A protein surface rich in charged side chains poses a difficult chemical problem. Each polar group that a binder buries must give up its water and find a new partner, while any nonpolar patches between the charges call for a close fit in shape. The target here, a bacterial YdhG-like domain-containing protein, presented this problem to a nanobody (VHH). All structures and binding outcomes came from computational prediction rather than laboratory measurement.

Target sequence: MSLTTVDQYLETCPQERLPILNQVRQTIKEALPDAEECIKYGIPTYYQQQNLVHFSNAKTHLGFYPTPEGIIHFAKQFSPYKTSKGAVQFPFNQEIPYDLIREVSLWRLTEVKKGL

Starting nanobody sequence: QVQLVESGGGLVQPRGSLRLSCAASGFAVSKALMSWYRQAPGKEREMVSTIGSGGYYINYSDSVKGRFTISRDNAKNTVYLHMNSLKPEDTAVYYCNALAGGKDPWGQGTQVTVSS

Predicted structure:
């Protein structure tokens, strides 16, 4: 069955993971209340004019996808974490950096709006 | 009800300094992306400086870089613009703006006049 909503995605996640994943979801929704919440690439996605951010539940980490530009722009803040071209890993055995997720999400919106 | 109130504008000599304040109510500046804009007579409003919700992102327009500093006091729920080495070209109404969870308030503005 293909996932079409973030609610459906969360239903597939272990119940013990839901408090963290719901807090991530809420943090992004509070930062980006006008963004469309949807599924793209099989994961929660926030879209307003372009894809802004995504997140995923992996076995041992939260995947956060702020775009390649976001990884570069916030490289100093992401330096404690494993990163790739367009993704950063926040291990579940550490505190999730909700304030950083909020700031990067807001930054993505300002970059897409160019107005700022 | 969200509100931003700017203060600290005035008449100043060239190479002088001013500190502008933006007091926020109805939301926490620590959860918003806060910006200063300015508008000179007959010109479009332009970005001056931005500070992210966690303070990780700070940006300045090229015209003010090295002379202006944005800062934040979360306990007072206030954002500042410290303006040094002022020039007649800095004469404008300065506005505070927030991206604050679906609300995008603007202040009424504070006049800065740098004598020629």
């Amino acid at each position: 069955m293909s996932l079409t909503t973030v609610d459906q995605y969360l239903e597939t996640c272990p119940q013990e993971r839901l408090p963290i994943l719901n807090q991530v979801r809420q943090t992004i929704k509070e930062a980006l209340p006008d963004a469309e919440e949807c599924i793209k690439y099989g994961i929660p996605t926030y879209y307003q004019q372009q894809n802004l951010v995504h997140f995923s539940n992996a076995k041992t980490h939260l995947g956060f996808y702020p775009t390649p530009e976001g990884i570069i722009h916030f490289a100093k803040q992401f330096s404690p974490y494993k990163t790739s071209k367009g993704a950063v890993q926040f291990p579940f055995n550490q505190e999730i950096p909700y304030d950083l997720i909020r700031e990067v999400s807001l930054w993505r919106l300002t970059e897409v709006k160019k107005g700022l | 009800q969200v509100q931003l109130v700017e203060s600290g504008g005035g008449l100043v000599q060239p190479r002088g300094s001013l500190r502008l304040s933006c007091a926020a109510s109805g939301f926490a500046v620590s959860k918003a992306l806060m910006s200063w804009y300015r508008q000179a007579p007959g010109k479009e409003r332009e970005m001056v400086s931005t500070i992210g919700s966690g303070g990780y992102y700070i940006n300045y327009s090229d015209s003010v870089k090295g002379r202006f500093t944005i800062s934040r006091d979360n306990a007072k729920n206030t954002v500042y613009l410290h303006m040094n080495s002022l020039k007649p070209e800095d004469t404008a109404v300065y506005y505070c703006n927030a991206l604050a969870g679906g609300k995008d308030p603007w202040g009424q503005g504070t006049q800065v006049t740098v004598s020629s």

Residues were numbered sequentially along each chain, not by an antibody scheme. Each step altered the current lead, the best design up to that point, within its complementarity-determining regions (CDRs) and was judged against it.

## Step 1: p.Gly102Arg

The starting nanobody could not be placed reliably on the target, so Gly102 in CDR3 had no assignable contacts. With p.Gly102Arg, the design scored about level with the lead, which was retained. The arginine lay against target Pro33 and Asp34 and formed a salt bridge with the latter, but these contacts brought no evident advantage.

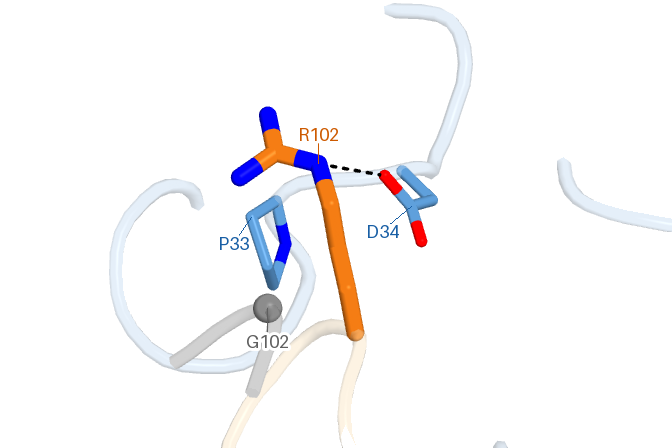
The p.Gly102Arg change beside target Pro33 and Asp34, with the old residue in gray, the new side chain in orange and target residues in blue. In every panel, a dashed line is a polar contact in that particular model; the text follows the consensus of the predictions, so the two can differ.

## Step 2: p.Leu99Asn

The change p.Leu99Asn put a polar amide in place of a CDR3 leucine whose partners were still undefined. It was predicted to diminish binding and was dropped. No reliable pose emerged, leaving the loss of nonpolar surface as only a possible cause.

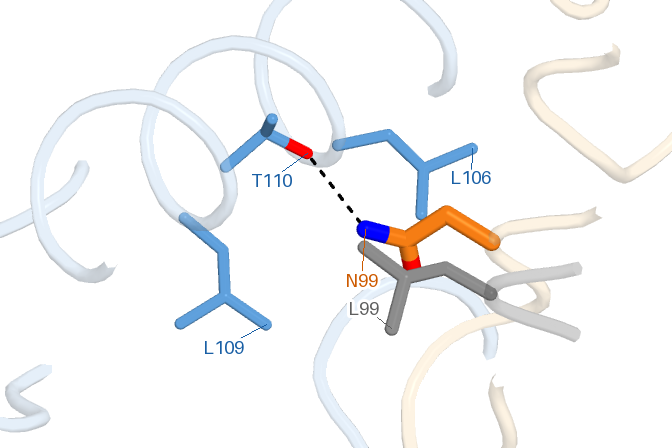
The p.Leu99Asn change with target Leu106, Leu109 and Thr110.

## Step 3: p.Tyr56Ile

In CDR2, p.Tyr56Ile exchanged an aromatic residue, also without defined contacts, for a branched aliphatic one. The variant scored below the starting design and was set aside. Its placement remained uncertain, so contacts could not explain the result.

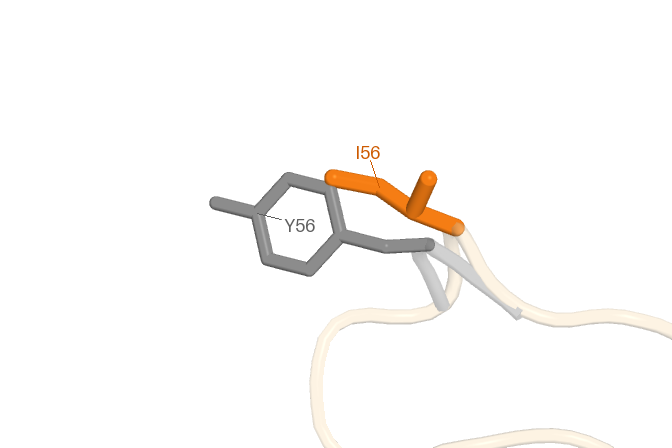
The p.Tyr56Ile change, with the old binder superimposed on the new pose and no target residue near enough to draw.

## Step 4: p.Ser53Asp

A negative charge entered CDR2 through p.Ser53Asp, at a serine with no established partners. Predicted binding diminished, and the serine was kept. The complex was again poorly defined, so no particular interaction could be blamed.

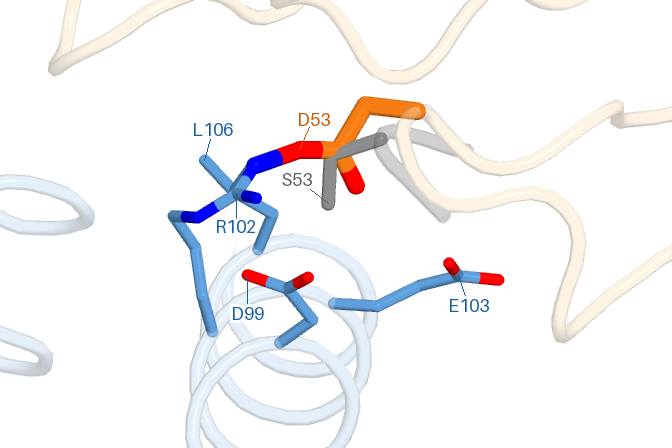
The p.Ser53Asp change among target Asp99, Arg102, Glu103 and Leu106.

## Step 5: p.Tyr57Ile

The change p.Tyr57Ile replaced the second CDR2 tyrosine, whose contacts were likewise unknown. This variant scored far above the starting design and became the current lead. It adopted a well-defined pose in which Ile57 rested on target His73 and Phe74 and made a backbone hydrogen bond to target Glu103. The compact hydrophobic side chain probably fitted against these rings more readily than tyrosine had, allowing the loop to settle.

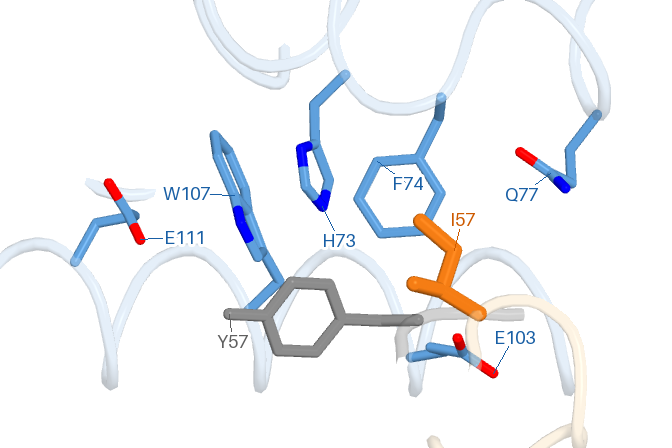
The p.Tyr57Ile change with target His73, Phe74, Gln77, Glu103, Trp107 and Glu111.

## Step 6: p.Asn59Glu

Asn59 in CDR2 had no persistent contact with the target. Its replacement, p.Asn59Glu, was predicted to boost binding and was carried forward. Glu59 only grazed target His73, and binder Ser53 lost its packing against target Arg102, so the contacts did not account for the gain.

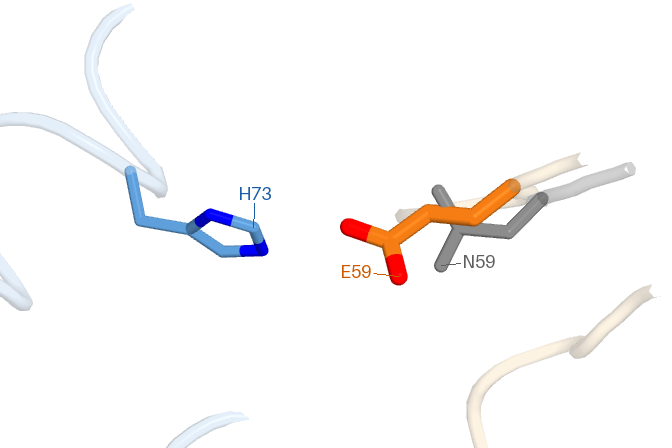
The p.Asn59Glu change beside target His73.

## Step 7: p.Gly101Phe

In CDR3, p.Gly101Phe added a ring where glycine had lightly brushed target Glu30, Ala31 and Pro33. Predicted binding was essentially unchanged, and the lead stood. The phenylalanine leaned on target Glu30, a charged residue that presumably offered little reward for a hydrophobic ring.

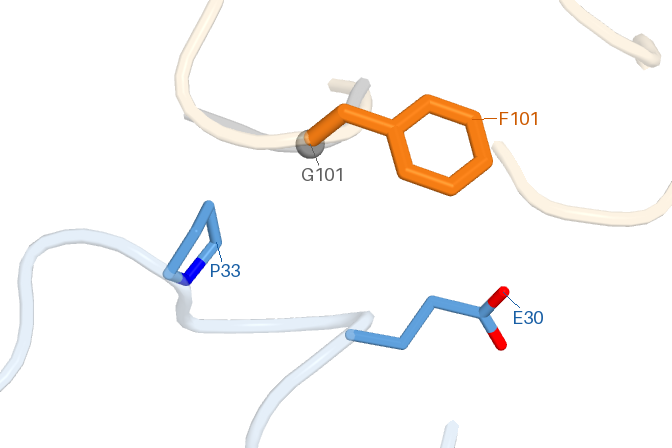
The p.Gly101Phe change with target Glu30 and Pro33.

## Step 8: p.Gly102Glu

The neighbouring binder glycine, in marginal contact with target Pro33 and Asp34, underwent p.Gly102Glu. The design scored below the current lead and was not kept. Glu102 packed against target Pro33, but lost loop flexibility, perhaps compounded by repulsion from target Asp34, may have outweighed that contact.

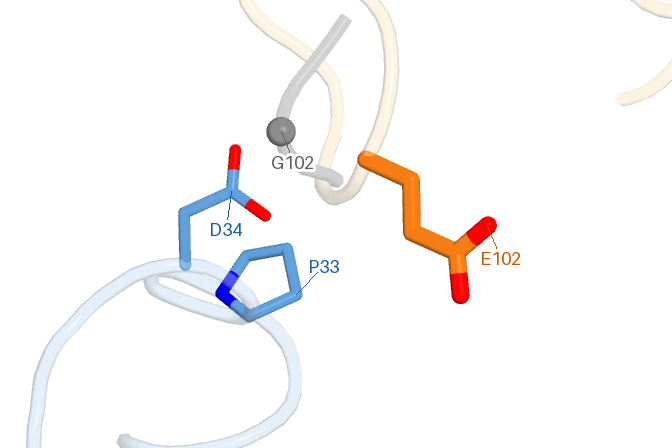
The p.Gly102Glu change with target Pro33 and Asp34.

## Step 9: p.Gly54Asn

Gly54 in CDR2 made a backbone hydrogen bond to target Glu103. The change p.Gly54Asn was predicted to diminish binding greatly and was rejected. Yet Asn54 kept that bond and both packed against and hydrogen-bonded to target Asp99. Binder Ser53 also gained a backbone hydrogen bond to target Glu103, and binder Glu59 a hydrogen bond to target His73. The loss was therefore unexplained by contacts, although loop strain or the cost of desolvating the amide may have contributed.

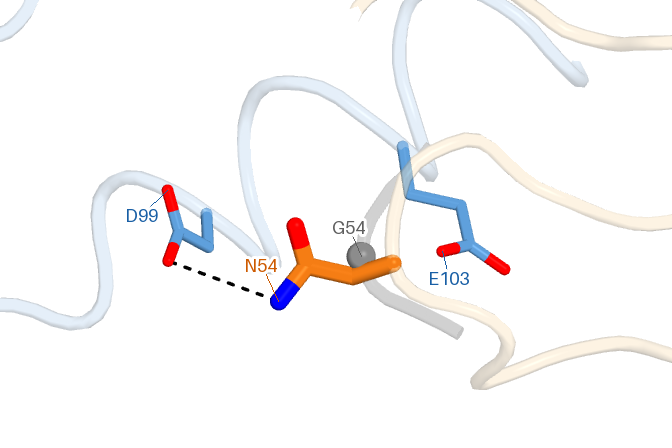
The p.Gly54Asn change beside target Asp99 and Glu103.

## Step 10: p.Gly54Ala

At the same glycine, bonded through the backbone to target Glu103, p.Gly54Ala added just a methyl group. The variant scored on a par with the current lead, which stayed in place. The bond survived, although binder Tyr56 no longer packed against target Asp99. Position 54 apparently tolerated a very small side chain better than a larger polar one.

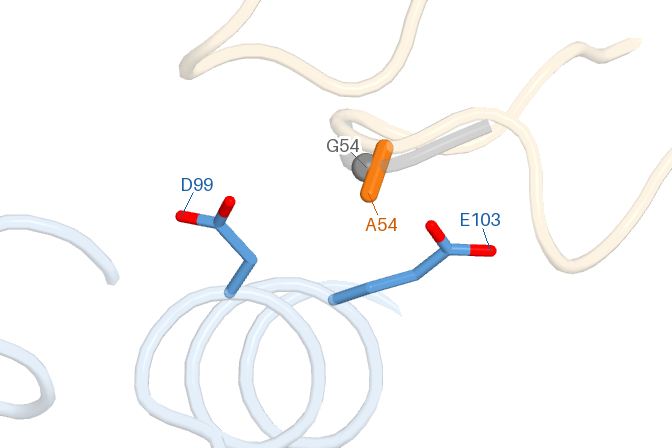
The p.Gly54Ala change beside target Asp99 and Glu103.

## Step 11: p.Ser53Thr

Binder Ser53 lay just within reach of target Asp99, Arg102, Glu103 and Leu106, and p.Ser53Thr preserved its hydroxyl while adding a branch. The result scored far below the lead and was discarded. A reliable pose was no longer found. Together with the earlier aspartate result, this suggested a position with little room for anything larger than serine.

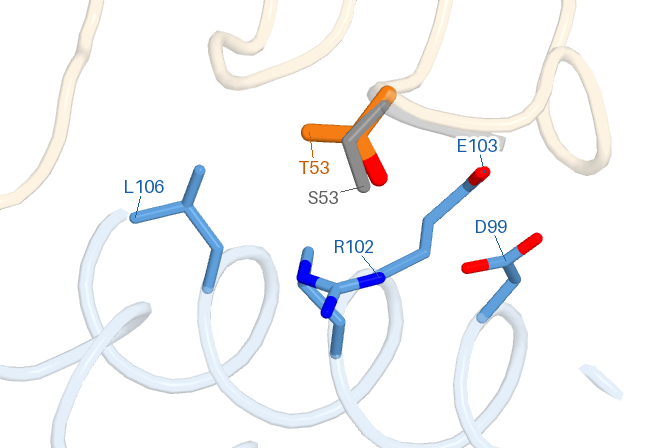
The p.Ser53Thr change among target Asp99, Arg102, Glu103 and Leu106.

## Step 12: p.Tyr56Asp

The change p.Tyr56Asp replaced a tyrosine that packed against target Gln77, Asp99, Leu100 and Glu103 and made backbone hydrogen bonds to Gln77 and Glu103. Predicted binding fell sharply, so the tyrosine stayed. The variant had no dependable placement, plausibly because a short carboxylate could not cover the same surface and would face two acidic residues.

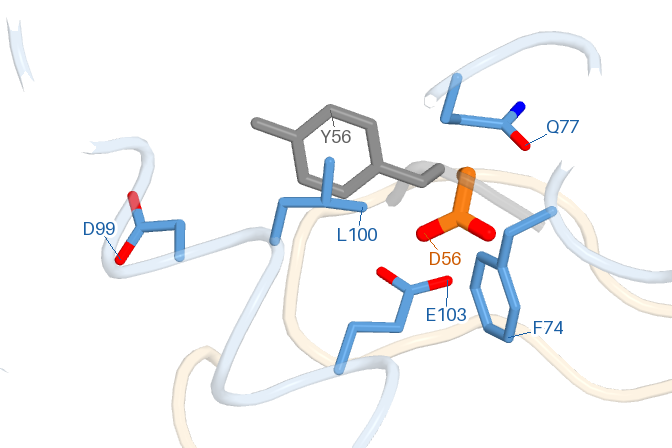
The p.Tyr56Asp variant superimposed on the earlier pose, with target Phe74, Gln77, Asp99, Leu100 and Glu103.

## Step 13: p.Gly55Lys

Gly55, another CDR2 residue with a backbone hydrogen bond to target Glu103, received a long cationic side chain through p.Gly55Lys. The design scored far below the current lead and was not pursued. Lys55 kept the bond but formed no salt bridge. Binder Ile57 exchanged its packing on target His73 for Glu103, while binder Glu59 gained a hydrogen bond to target His73 and binder Leu99 met target Thr110. Binder Lys31 lost both its packing and its like-charge proximity to target Arg102. These scattered shifts suggested that accommodating lysine had disturbed the seating of the nanobody.

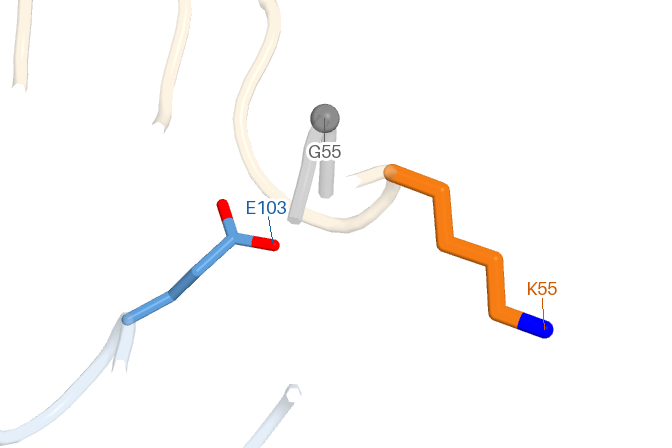
The p.Gly55Lys change beside target Glu103.

## Step 14: p.Tyr56Val and p.Gly101Lys

This step combined p.Tyr56Val, at the ring lying across target Gln77, Asp99, Leu100 and Glu103, with p.Gly101Lys, at the glycine skimming target Glu30, Ala31 and Pro33. The pair was predicted to diminish binding severely, and neither change was kept. The pose became uncertain. Loss of the ring was a likely contributor, given the other variants at position 56, but the two effects could not be separated.

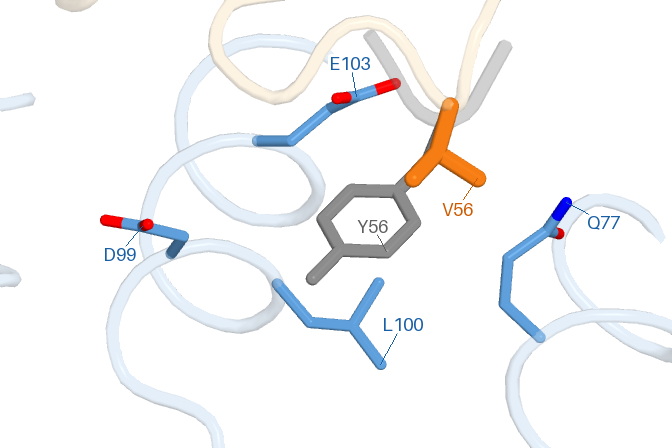
The p.Tyr56Val change, with the variant superimposed on the earlier pose beside target Gln77, Asp99, Leu100 and Glu103.

## Step 15: p.Gly101Asn and p.Asp104Glu

Two CDR3 changes, p.Gly101Asn and p.Asp104Glu, were made together. The glycine had been in faint contact with target Glu30, Ala31 and Pro33, and the aspartate with target Lys113. The double variant scored above the current lead and replaced it. Asn101 merely brushed target Pro33, whereas Glu104 formed a salt bridge with target Lys113. The extra methylene of glutamate may have brought the charges within range, although neither change was tested alone.

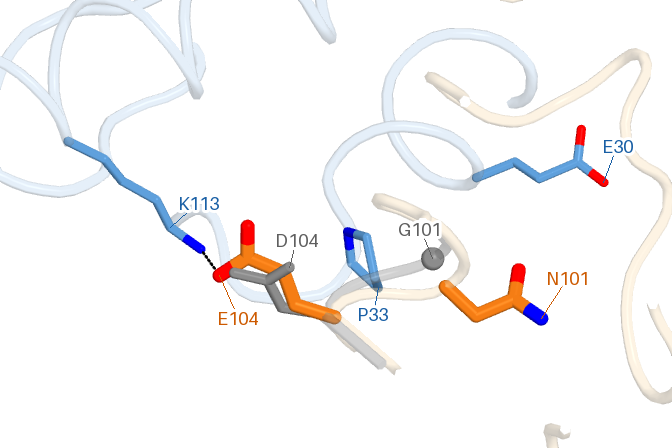
The p.Gly101Asn and p.Asp104Glu changes with target Glu30, Pro33 and Lys113.

## Step 16: p.Gly52Leu

In CDR2, p.Gly52Leu placed a bulky side chain on a glycine that only just reached target Glu103. It scored far below the lead and was abandoned. No trustworthy pose remained, perhaps because leucine crowded the interface or altered the shape of the loop.

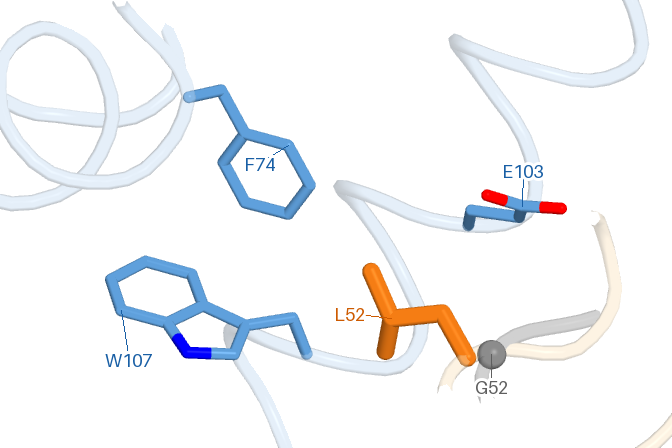
The p.Gly52Leu change with target Phe74, Glu103 and Trp107.

## Step 17: p.Tyr56Arg and p.Gly102Leu

Here p.Tyr56Arg replaced the ring that covered target Gln77, Asp99, Leu100 and Glu103, while p.Gly102Leu enlarged the glycine at the fringe of target Pro33 and Asp34. Together they were predicted to diminish binding greatly, and the lead was retained. The nanobody could no longer be placed with confidence. Either change could have been responsible, but a positive charge at a position facing acidic residues was evidently not enough to sustain this variant.

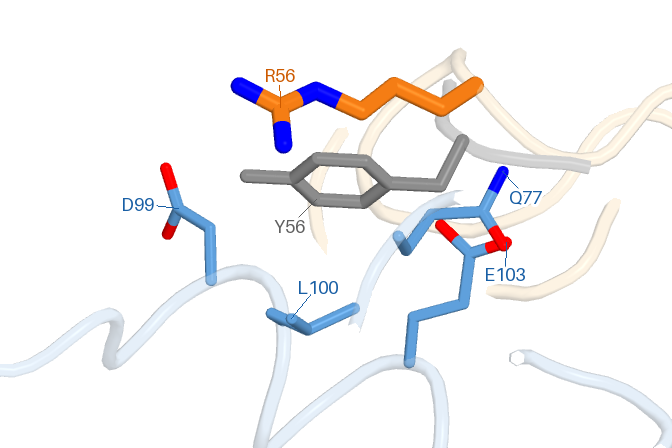
The p.Tyr56Arg change, with the variant superimposed on the earlier pose beside target Gln77, Asp99, Leu100 and Glu103.

## Step 18: p.Gly102Ala

The change p.Gly102Ala added a methyl group to the CDR3 glycine that grazed target Pro33 and Asp34. It scored below the current lead and was not adopted. Ala102 packed against both residues, but binder Lys31 lost its packing against target Glu30. Since no replacement at position 102 had helped, the backbone freedom of glycine may have been worth at least as much as added local contact.

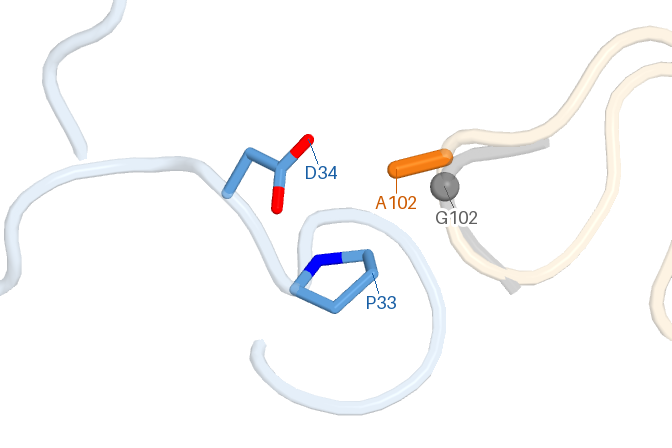
The p.Gly102Ala change with target Pro33 and Asp34.

## The resulting design and the preferences of the site

The best design overall was that of step 15, which carried p.Tyr57Ile, p.Asn59Glu, p.Gly101Asn and p.Asp104Glu. It scored far above the starting nanobody, and its interface was predicted with confidence.

Final nanobody sequence: QVQLVESGGGLVQPRGSLRLSCAASGFAVSKALMSWYRQAPGKEREMVSTIGSGGYIIEYSDSVKGRFTISRDNAKNTVYLHMNSLKPEDTAVYYCNALANGKEPWGQGTQVTVSS

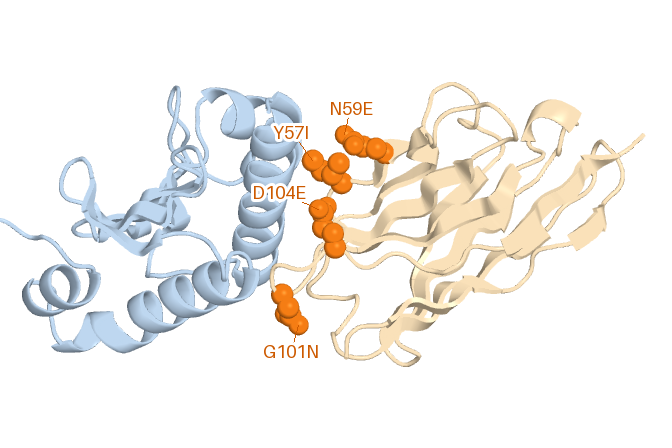
The whole final complex, with the target in pale blue, the binder in pale orange and side chains that differ from the start as orange spheres.

The predictions favored an interface centred on CDR2, with binder residues 54 to 57 making backbone hydrogen bonds to target Glu103. Within this loop, they favored a compact hydrophobic residue at position 57 against target His73 and Phe74, and a tyrosine at position 56 across target Gln77, Asp99, Leu100 and Glu103. Serine suited position 53, where it packed against target Arg102 and hydrogen-bonded to the backbone of target Glu103.

Around this core, binder Leu99 supplied nonpolar contact with target Leu106 and Leu109. Salt bridges joined binder Glu104 to target Lys113 and binder Lys31, in CDR1, to target Glu30, despite the like charge of target Arg102 nearby. Binder Glu59 was favored for reasons the contacts left unclear, and Asn101 and Glu104 were supported only as a pair.

The predictions argued against replacing binder Tyr56, making position 99 polar, or enlarging Gly52, Ser53 or Gly55. Position 54 accepted alanine but not asparagine, and position 102 was best left as glycine. Extra contacts alone were a poor guide to predicted binding, which fared best when the small residues of CDR2 stayed small beside the tyrosine and isoleucine that packed against the target helices.